# Worked example: a minibinder for a thioredoxin domain protein

The target is a thioredoxin domain protein from Halorhabdus.

Target sequence: MTVTLMDFQADWCGPCKTQEPILEELEDDWPEVDFERIDVEEKQDIANEYQVRSLPTLIIENDDGVVERFIGVTQGDDIETALEEASA

Starting minibinder: RRRRRRRRRLRRIRIIRGDGGDDNIYWFEFIFEEEDGEEVGLAILVDIENAEEIDEEELAELAREHARDFMRENGIDDEDQIENVVIEFVQ

The predicted pose of the binder on its target:
Amino acid sequence: MTVTLMDFQADWCGPCKTQEPILEELEDDWPEVDFERIDVEEKQDIANEYQVRSLPTLIIENDDGVVERFIGVTQGDDIETALEEASA
Amino acid sequence: RRRRRRRRRLRRIRIIRGDGGDDNIYWFEFIFEEEDGEEVGLAILVDIENAEEIDEEELAELAREHARDFMRENGIDDEDQIENVVIEFVQ
């Protein structure tokens, strides 16, 4: 099962800066997960495809599709629960 | 779902014009302060039809309405501050 976590963000987005260290810590604990940072102004087609209308938005997906979507700054334990679900 | 504390105070609303080639796209960023002084928030994308026909006062009022809806949906009880919230036009 290939698991990807997409972090939709923008350079001007203050709350996105709050989300970054939480994700960096998770990267250390979850080396098998692909963490992708997506700038919604540079990659508008991807943001539109996933219907991202809020920042920050986290999307976790696996080979079966989107497993979880988080709107707003999300704490690491909630993200880990979704990563576990996506990996099962 | 009974264990949530919503002690957040709306500090400002930032209005950002989108930089994606569509002149009708804005982001409204709501900045809240937690009890520990940390700023948290959310930015939402808003597509404003005929954006060149509304002025900054109208844009600010639209941002306040979106903030009220967001706060209601998220159980944040601080509507008394919305009319006096700091509005910052970015870019």

Every structure and every effect on binding described here is computed by a structural model; the effects are likely, but none has been tested by measurement.

1. The first mutant combines R14G + E29H + E39D + A43G, all on the binder's strands. It is predicted to bind far worse than the starting design, which remains the incumbent. In the incumbent, R14 hydrogen-bonds to the backbone of the target's W12, E29 does the same to the backbone of G14 and rests against P15, and A43 packs against W12. E39 has no steady contact. The model cannot place the mutant reliably, so its new contacts are unknown. Loss of the R14 side chain may contribute, since glycine has nothing with which to make that bond, but the four replacements are not separated.

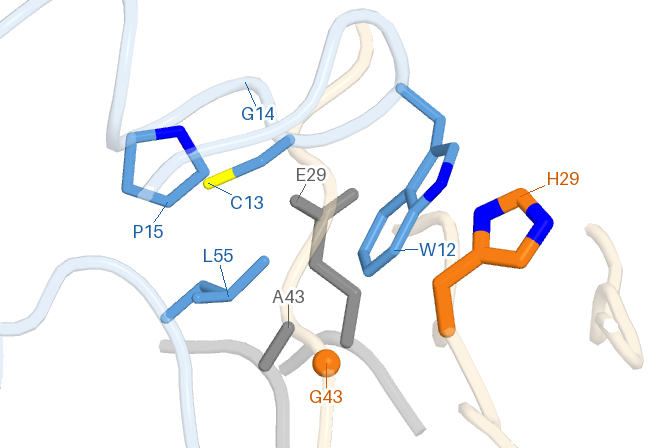
Close-up of A43G and E29H near target residues W12, C13, G14, P15 and L55, with the old side chains gray, the new ones orange and the target blue. These views use one predicted model apiece and draw its polar contacts as dashes; the description keeps to bonds found in a majority of the models.

2. The next mutant carries E29S + L42A + L45A + E61D, the last on a helix and the others on strands. A large loss in binding is predicted, and the starting design stays the incumbent. Before the change, E29 holds the backbone of G14 and touches P15, L42 packs on S54, and L45 packs on R53. E61 has no steady contact with the target. No reliable pose is available for the mutant. A plausible reason is that three contacting side chains are shortened at once, leaving less surface to bury.

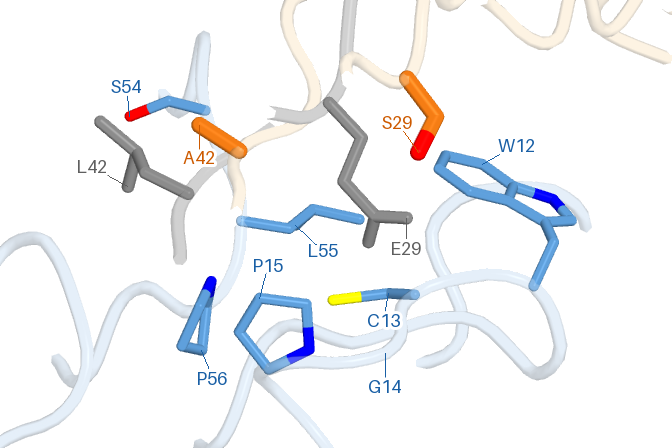
Close-up of E29S and L42A near target residues W12, C13, G14, P15, S54, L55 and P56.

3. This mutant joins E38D + E39H + L42Q + L45F on the third strand. It is computed to be strongly unfavorable, and nothing is carried forward. The contacts do not show why. Q42 still packs on the target's S54 and adds a hydrogen bond to it, while F45 keeps both L45's packing on R53 and the backbone pairing there. Positions 38 and 39 have no steady contact before or after. One possibility is that polar glutamine suits this site less well than leucine, despite its extra bond.

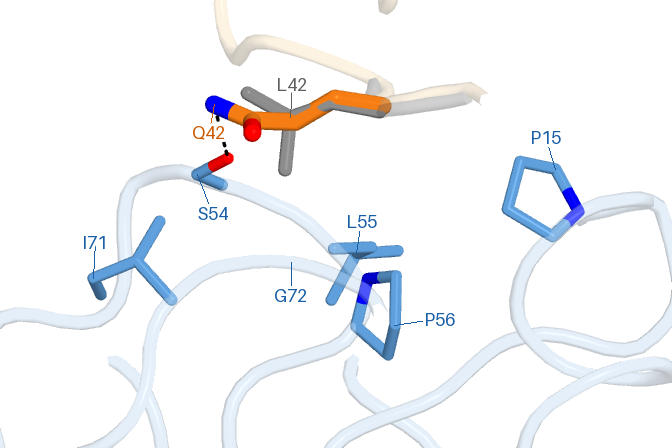
Close-up of L42Q near target residues P15, S54, L55, P56, I71 and G72.

4. Here the replacements are I16T + I31M + A43M + L45E, again on strands. The mutant is predicted to impair binding, plainly though not drastically, so the starting design remains the incumbent. The binder shifts on the target. M43 reaches W12, C13 and P15, more than A43 did, and G41 gains backbone pairing with V73. Against this, T16 loses the packing of I16 on W12, M31 loses that of I31 on P15, and E45 no longer packs on R53. R14 and D19 also lose their hydrogen bonds to W12 and E41. The new contacts probably do not repay those lost.

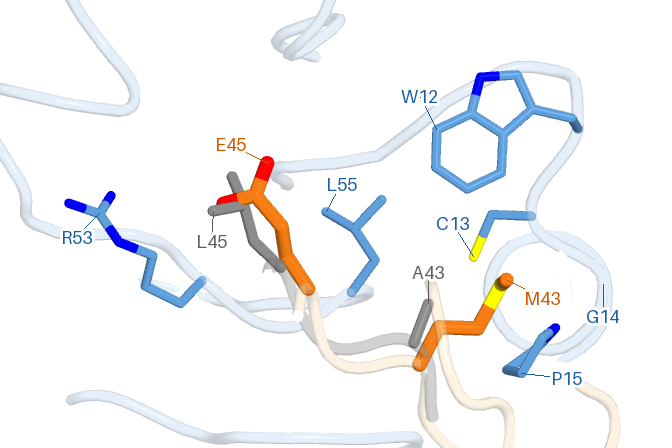
Close-up of A43M and L45E near target residues W12, C13, G14, P15, R53 and L55.

5. The mutant G20H + W27I + E29I + V40L changes one loop residue and three strand residues. It is expected to be a much weaker binder, and the incumbent is unchanged. W27 packs on the target's W12, V40, S54 and L55; I27 retains only W12. I29 still touches P15 but cannot hydrogen-bond to the backbone of G14. The pose shifts, bringing H20 onto W12, L40 onto V73, and R6 into a salt bridge with D78, while the contacts of R14 and I16 with W12 disappear. The smaller, non-aromatic side chain at 27 likely covers less of the target.

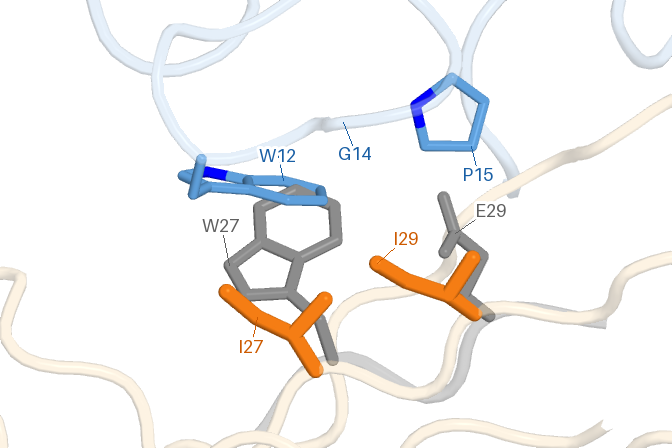
Close-up of W27I and E29I near target residues W12, G14 and P15, with the old binder laid onto the new pose.

6. Next come G18H + E29V + G41F + L45Q. The prediction is a large loss, and the starting design is still the incumbent. G18, in a loop, only grazes the target's E41, and G41 only grazes P15. E29 and L45 make the firmer contacts already described, with G14, P15 and R53. The mutant has no dependable pose. Valine at 29 cannot form the hydrogen bond that glutamate makes, which may be part of the cause; the two bulkier residues in place of glycine cannot be judged separately.

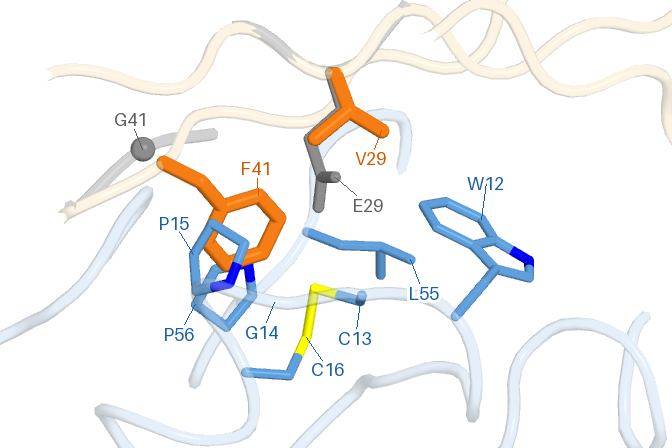
Close-up of G41F and E29V near target residues W12, C13, G14, P15, C16, L55 and P56, with the variant laid onto the earlier design's pose.

7. This mutant pairs D19E, in a loop, with V40T, on the third strand. It is predicted to improve binding, so both replacements are carried forward and the mutant becomes the incumbent. The contacts leave the gain unexplained. E19 still packs on the target's E41, with the two negative charges close together, yet the backbone hydrogen bond made by D19 is not seen here. Position 40 has no steady contact before or after. Glutamate's extra length may help it to lie along E41, but the pair is not tested apart.

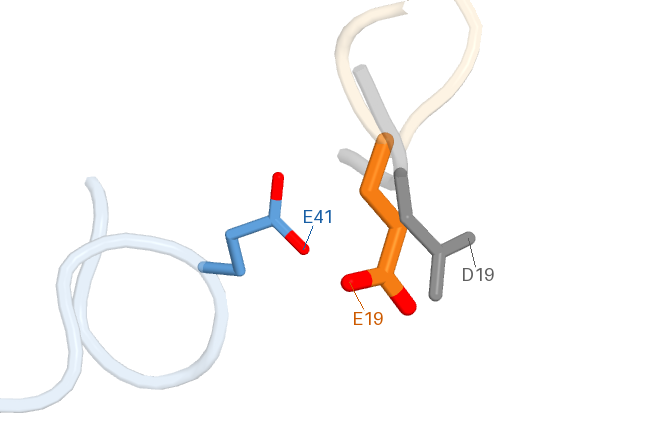
Close-up of D19E near target residue E41.

8. Built on the new incumbent, the next mutant is E19A + E38D + G41S + I44Y. Binding is predicted to suffer heavily, and the incumbent holds its place. A19 removes the like charge beside the target's E41, still packs there, and gains a backbone hydrogen bond. W27 also gains a hydrogen bond to E41, and L42 packs more firmly on S54. However, E29 loses both its bond to the backbone of G14 and its packing on P15, and W27 leaves R53. Those losses may outweigh the gains, although which replacement causes them is unclear.

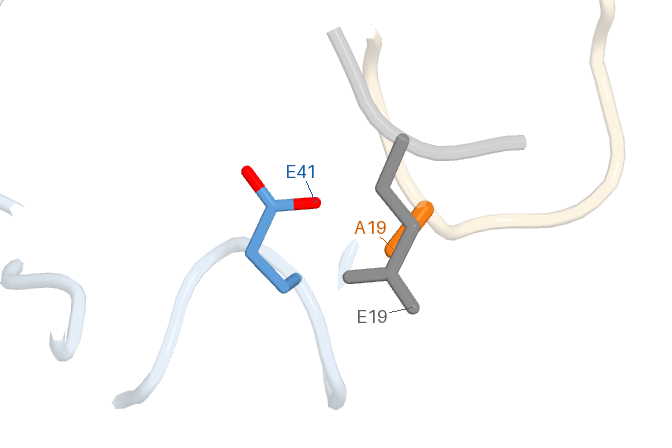
Close-up of E19A near target residue E41.

9. The mutant R3H + E29K is computed to be highly unfavorable, leaving the incumbent as it was. R3, in a loop, has no steady contact with the target, whereas E29 bonds to the backbone of G14 and packs on P15. The model offers no pose firm enough to show what K29 does. Since the replacement reverses the charge at a contacting position, it is the likelier source of the loss, though R3H is not excluded.

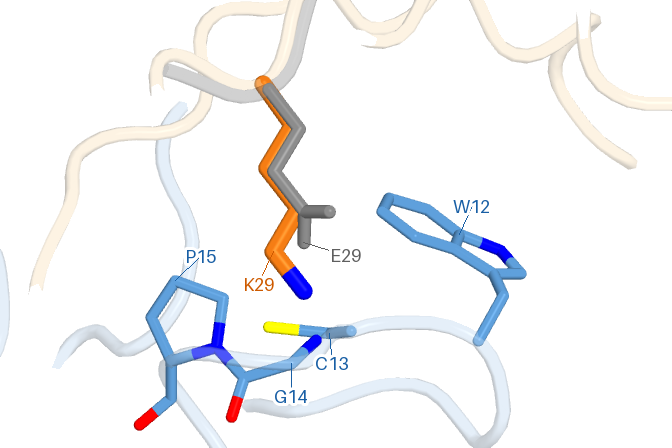
Close-up of E29K near target residues W12, C13, G14 and P15, with the variant laid onto the earlier design's pose.

10. Four replacements follow: I16V + E19D + E29S + E38R. The mutant is expected to be a far weaker binder, and the incumbent stays. V16 keeps its packing on the target's W12. D19 packs on E41 and makes backbone hydrogen bonds to E41 and Q44. R38 has no steady contact. The clear deficit is at 29, where serine loses the bond to G14's backbone and scarcely meets P15. Its shorter side chain is a reasonable, but not isolated, explanation.

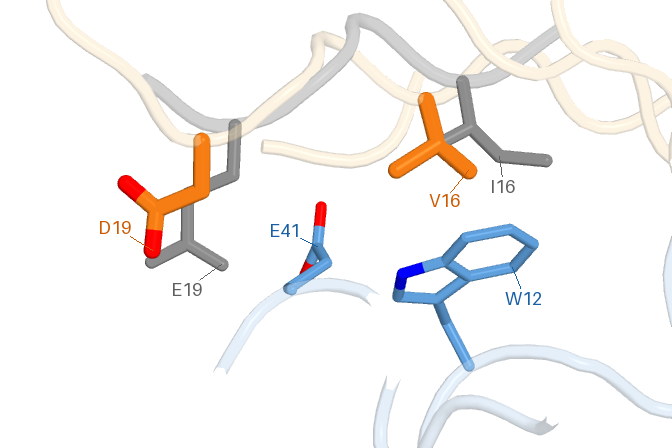
Close-up of E19D and I16V near target residues W12 and E41.

11. With E29D + E39D + A43S + L45A, a severe loss is predicted and no replacement is kept. Much of the interface survives: D29 still bonds to the backbone of G14, S43 still packs on W12 and pairs with L55, and A45 still touches R53. D39 gains a backbone hydrogen bond to T18, and D47 a salt bridge with R53. Packing on P15 is lost from both position 29 and I31. Aspartate is one carbon shorter than glutamate, so it may keep the charge but not the reach.

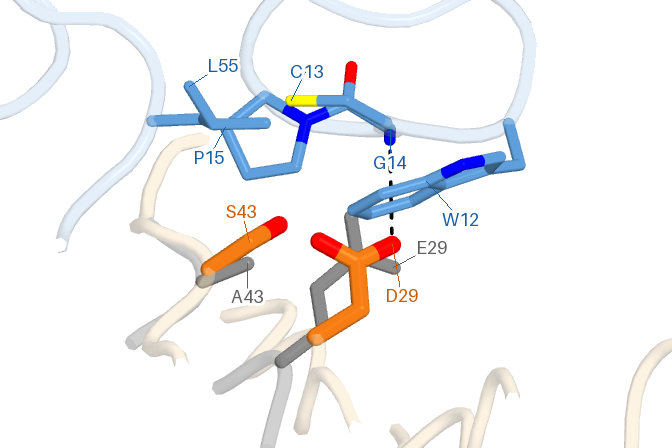
Close-up of A43S and E29D near target residues W12, C13, G14, P15 and L55.

12. The mutant E39D + A43L is predicted to bind far worse, and the incumbent is retained. A43 packs on the target's W12 and pairs through its backbone with L55; E39 only brushes T18. No trustworthy pose shows where L43 goes. Leucine is much larger than alanine and may not fit against W12, though E39D is present too.

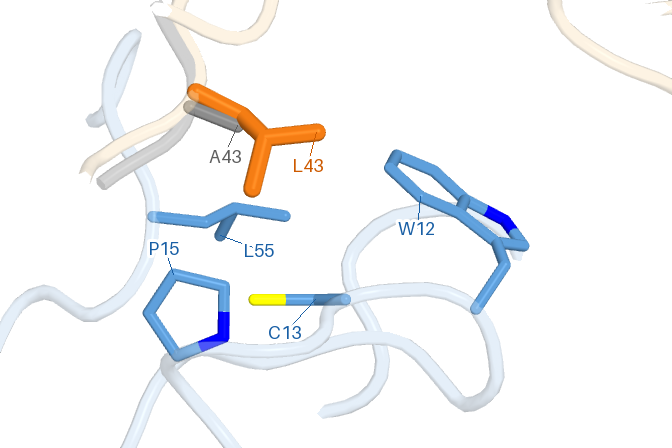
Close-up of A43L near target residues W12, C13, P15 and L55.

13. Leucine appears at 43 again in G18A + E39Y + L42R + A43L. This mutant is predicted to impair binding greatly, so the incumbent does not change. L42 lies in light contact with a patch including P15, L55, I71 and G72, and A43 sits on W12. The new pose is too uncertain to read. A charged arginine probably suits the largely nonpolar patch poorly, but the larger residue at 43 could matter as much.

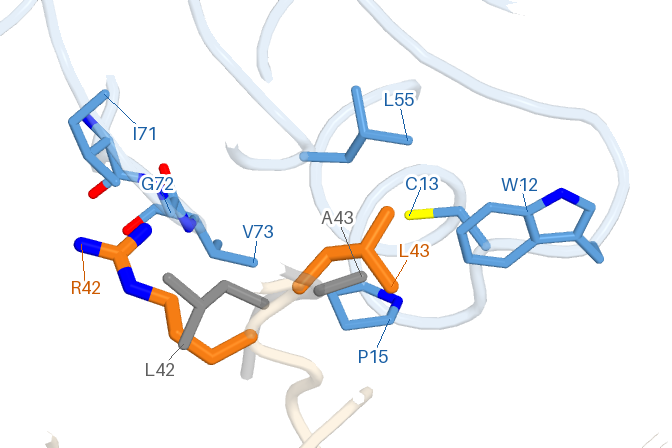
Close-up of A43L and L42R near target residues W12, C13, P15, L55, I71, G72 and V73, with the variant laid onto the earlier design's pose.

14. In R14E + A43I, both positions border the target's W12. The model computes a very unfavorable effect, and the incumbent survives. R14 hydrogen-bonds to the backbone of W12, while A43 packs on its side and pairs with L55. The mutant's placement is unreliable. E14 reverses the charge and I43 adds bulk; either could disturb this region, and the result does not tell them apart.

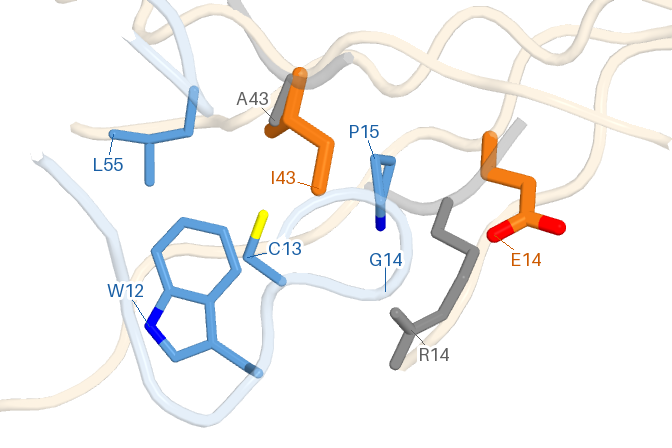
Close-up of A43I and R14E near target residues W12, C13, G14, P15 and L55.

15. The mutant I16A + E29R brings another large predicted loss, with the incumbent unchanged. I16 packs on the target's W12, and E29 serves G14 and P15. The replacements have no confident placement. Alanine offers W12 less nonpolar surface, and arginine reverses the charge at 29, so both may contribute.

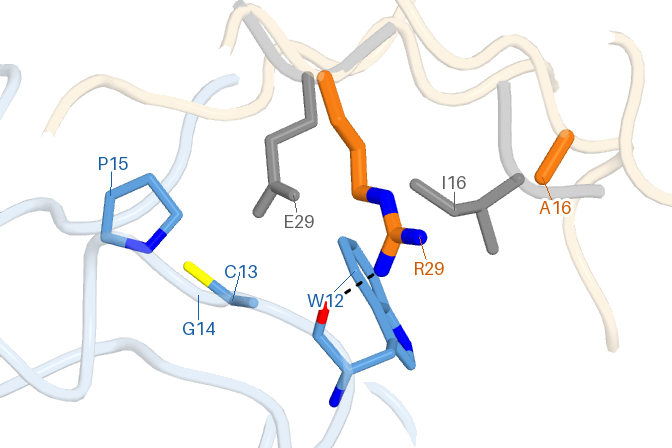
Close-up of E29R and I16A near target residues W12, C13, G14 and P15.

16. Now R3Q + E29L + L42N + L45D are combined. The mutant is predicted to bind much worse and is set aside. R3 has no steady contact, but the other three positions meet G14 and P15, the patch around G72, and R53 respectively. Again the pose cannot be trusted. The swap of polarity, nonpolar at 29 and polar at 42 and 45, is a likely source of trouble, without showing which residue matters most.

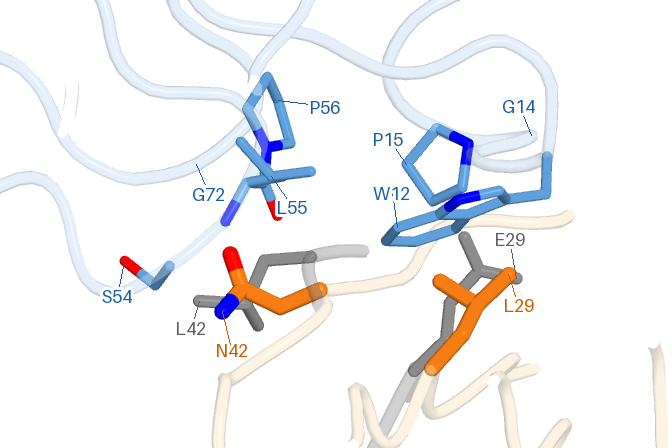
Close-up of L42N and E29L near target residues W12, G14, P15, S54, L55, P56 and G72.

17. The mutant R8L + G20T + D23P + L42V is computed to be favorable, and all four replacements are carried forward in a new incumbent. T20 packs on the target's Q44, which G20 does not steadily touch. V42 packs on G72, where L42 had only light contact. L8 and P23 have no steady contact, so any part they play is not visible at the interface. Valine keeps position 42 nonpolar, which probably suits its surroundings, but the gain belongs to the group.

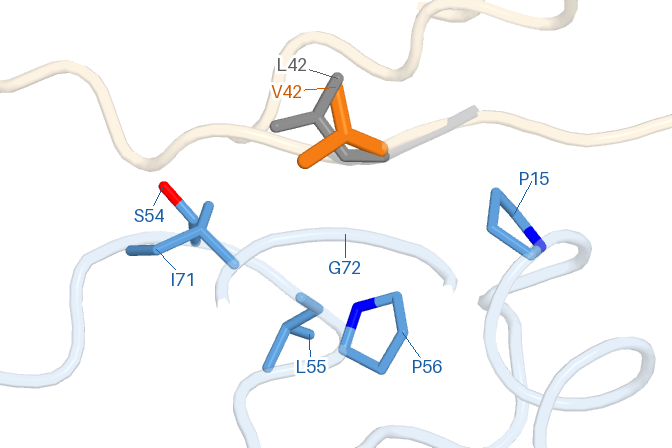
Close-up of L42V near target residues P15, S54, L55, P56, I71 and G72.

The overall best is this last incumbent, which carries R8L + D19E + G20T + D23P + V40T + L42V and is predicted to bind better than the starting design.

Final sequence: RRRRRRRLRLRRIRIIRGETGDPNIYWFEFIFEEEDGEETGVAILVDIENAEEIDEEELAELAREHARDFMRENGIDDEDQIENVVIEFVQ

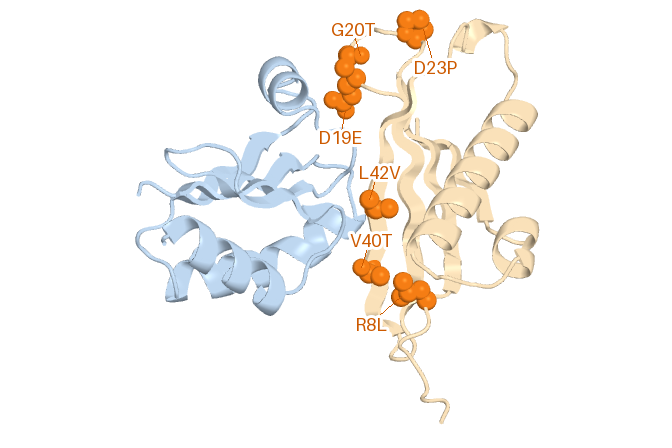
The whole final complex, with the target pale blue, the binder pale orange, and the side chains that differ from the starting design shown as orange spheres.

**What this target wants from a binder**

The predictions favor a binder that covers the target's W12 to P15 stretch and the neighboring loops around E41, R53 to P56, and G72. At binder position 29, they favor glutamate: its side chain bonds to the backbone of G14 and packs on P15. Every mutant that replaces it is predicted to be far worse, including the one with aspartate, which keeps the bond but loses the packing. All of them carry other replacements, so the evidence is consistent rather than conclusive.

Around W12, the favored set is R14 for a hydrogen bond to the backbone, I16 for nonpolar packing, W27 for broad aromatic cover, and small A43. Glycine, serine, methionine, leucine and isoleucine at 43 all occur in mutants with predicted losses, so neither trimming nor enlarging it looks promising. I31 is best left to pack on P15.

Position 42 appears to want a nonpolar side chain of moderate size: valine is in the best design, while alanine, glutamine, arginine and asparagine appear only in poor mutants. L45 is also worth keeping beside R53, although phenylalanine there keeps the same contacts in a failing mutant, so contact alone does not settle the matter. In the loop, glutamate at 19 and threonine at 20 are favored, facing E41 and Q44, but neither is tested alone.

The main things to avoid are losing or reversing the charge at 29, putting polar or charged groups at 42, and giving up W27's broad surface. A new contact is not enough by itself: several mutants gain hydrogen bonds or salt bridges and are still predicted to bind worse.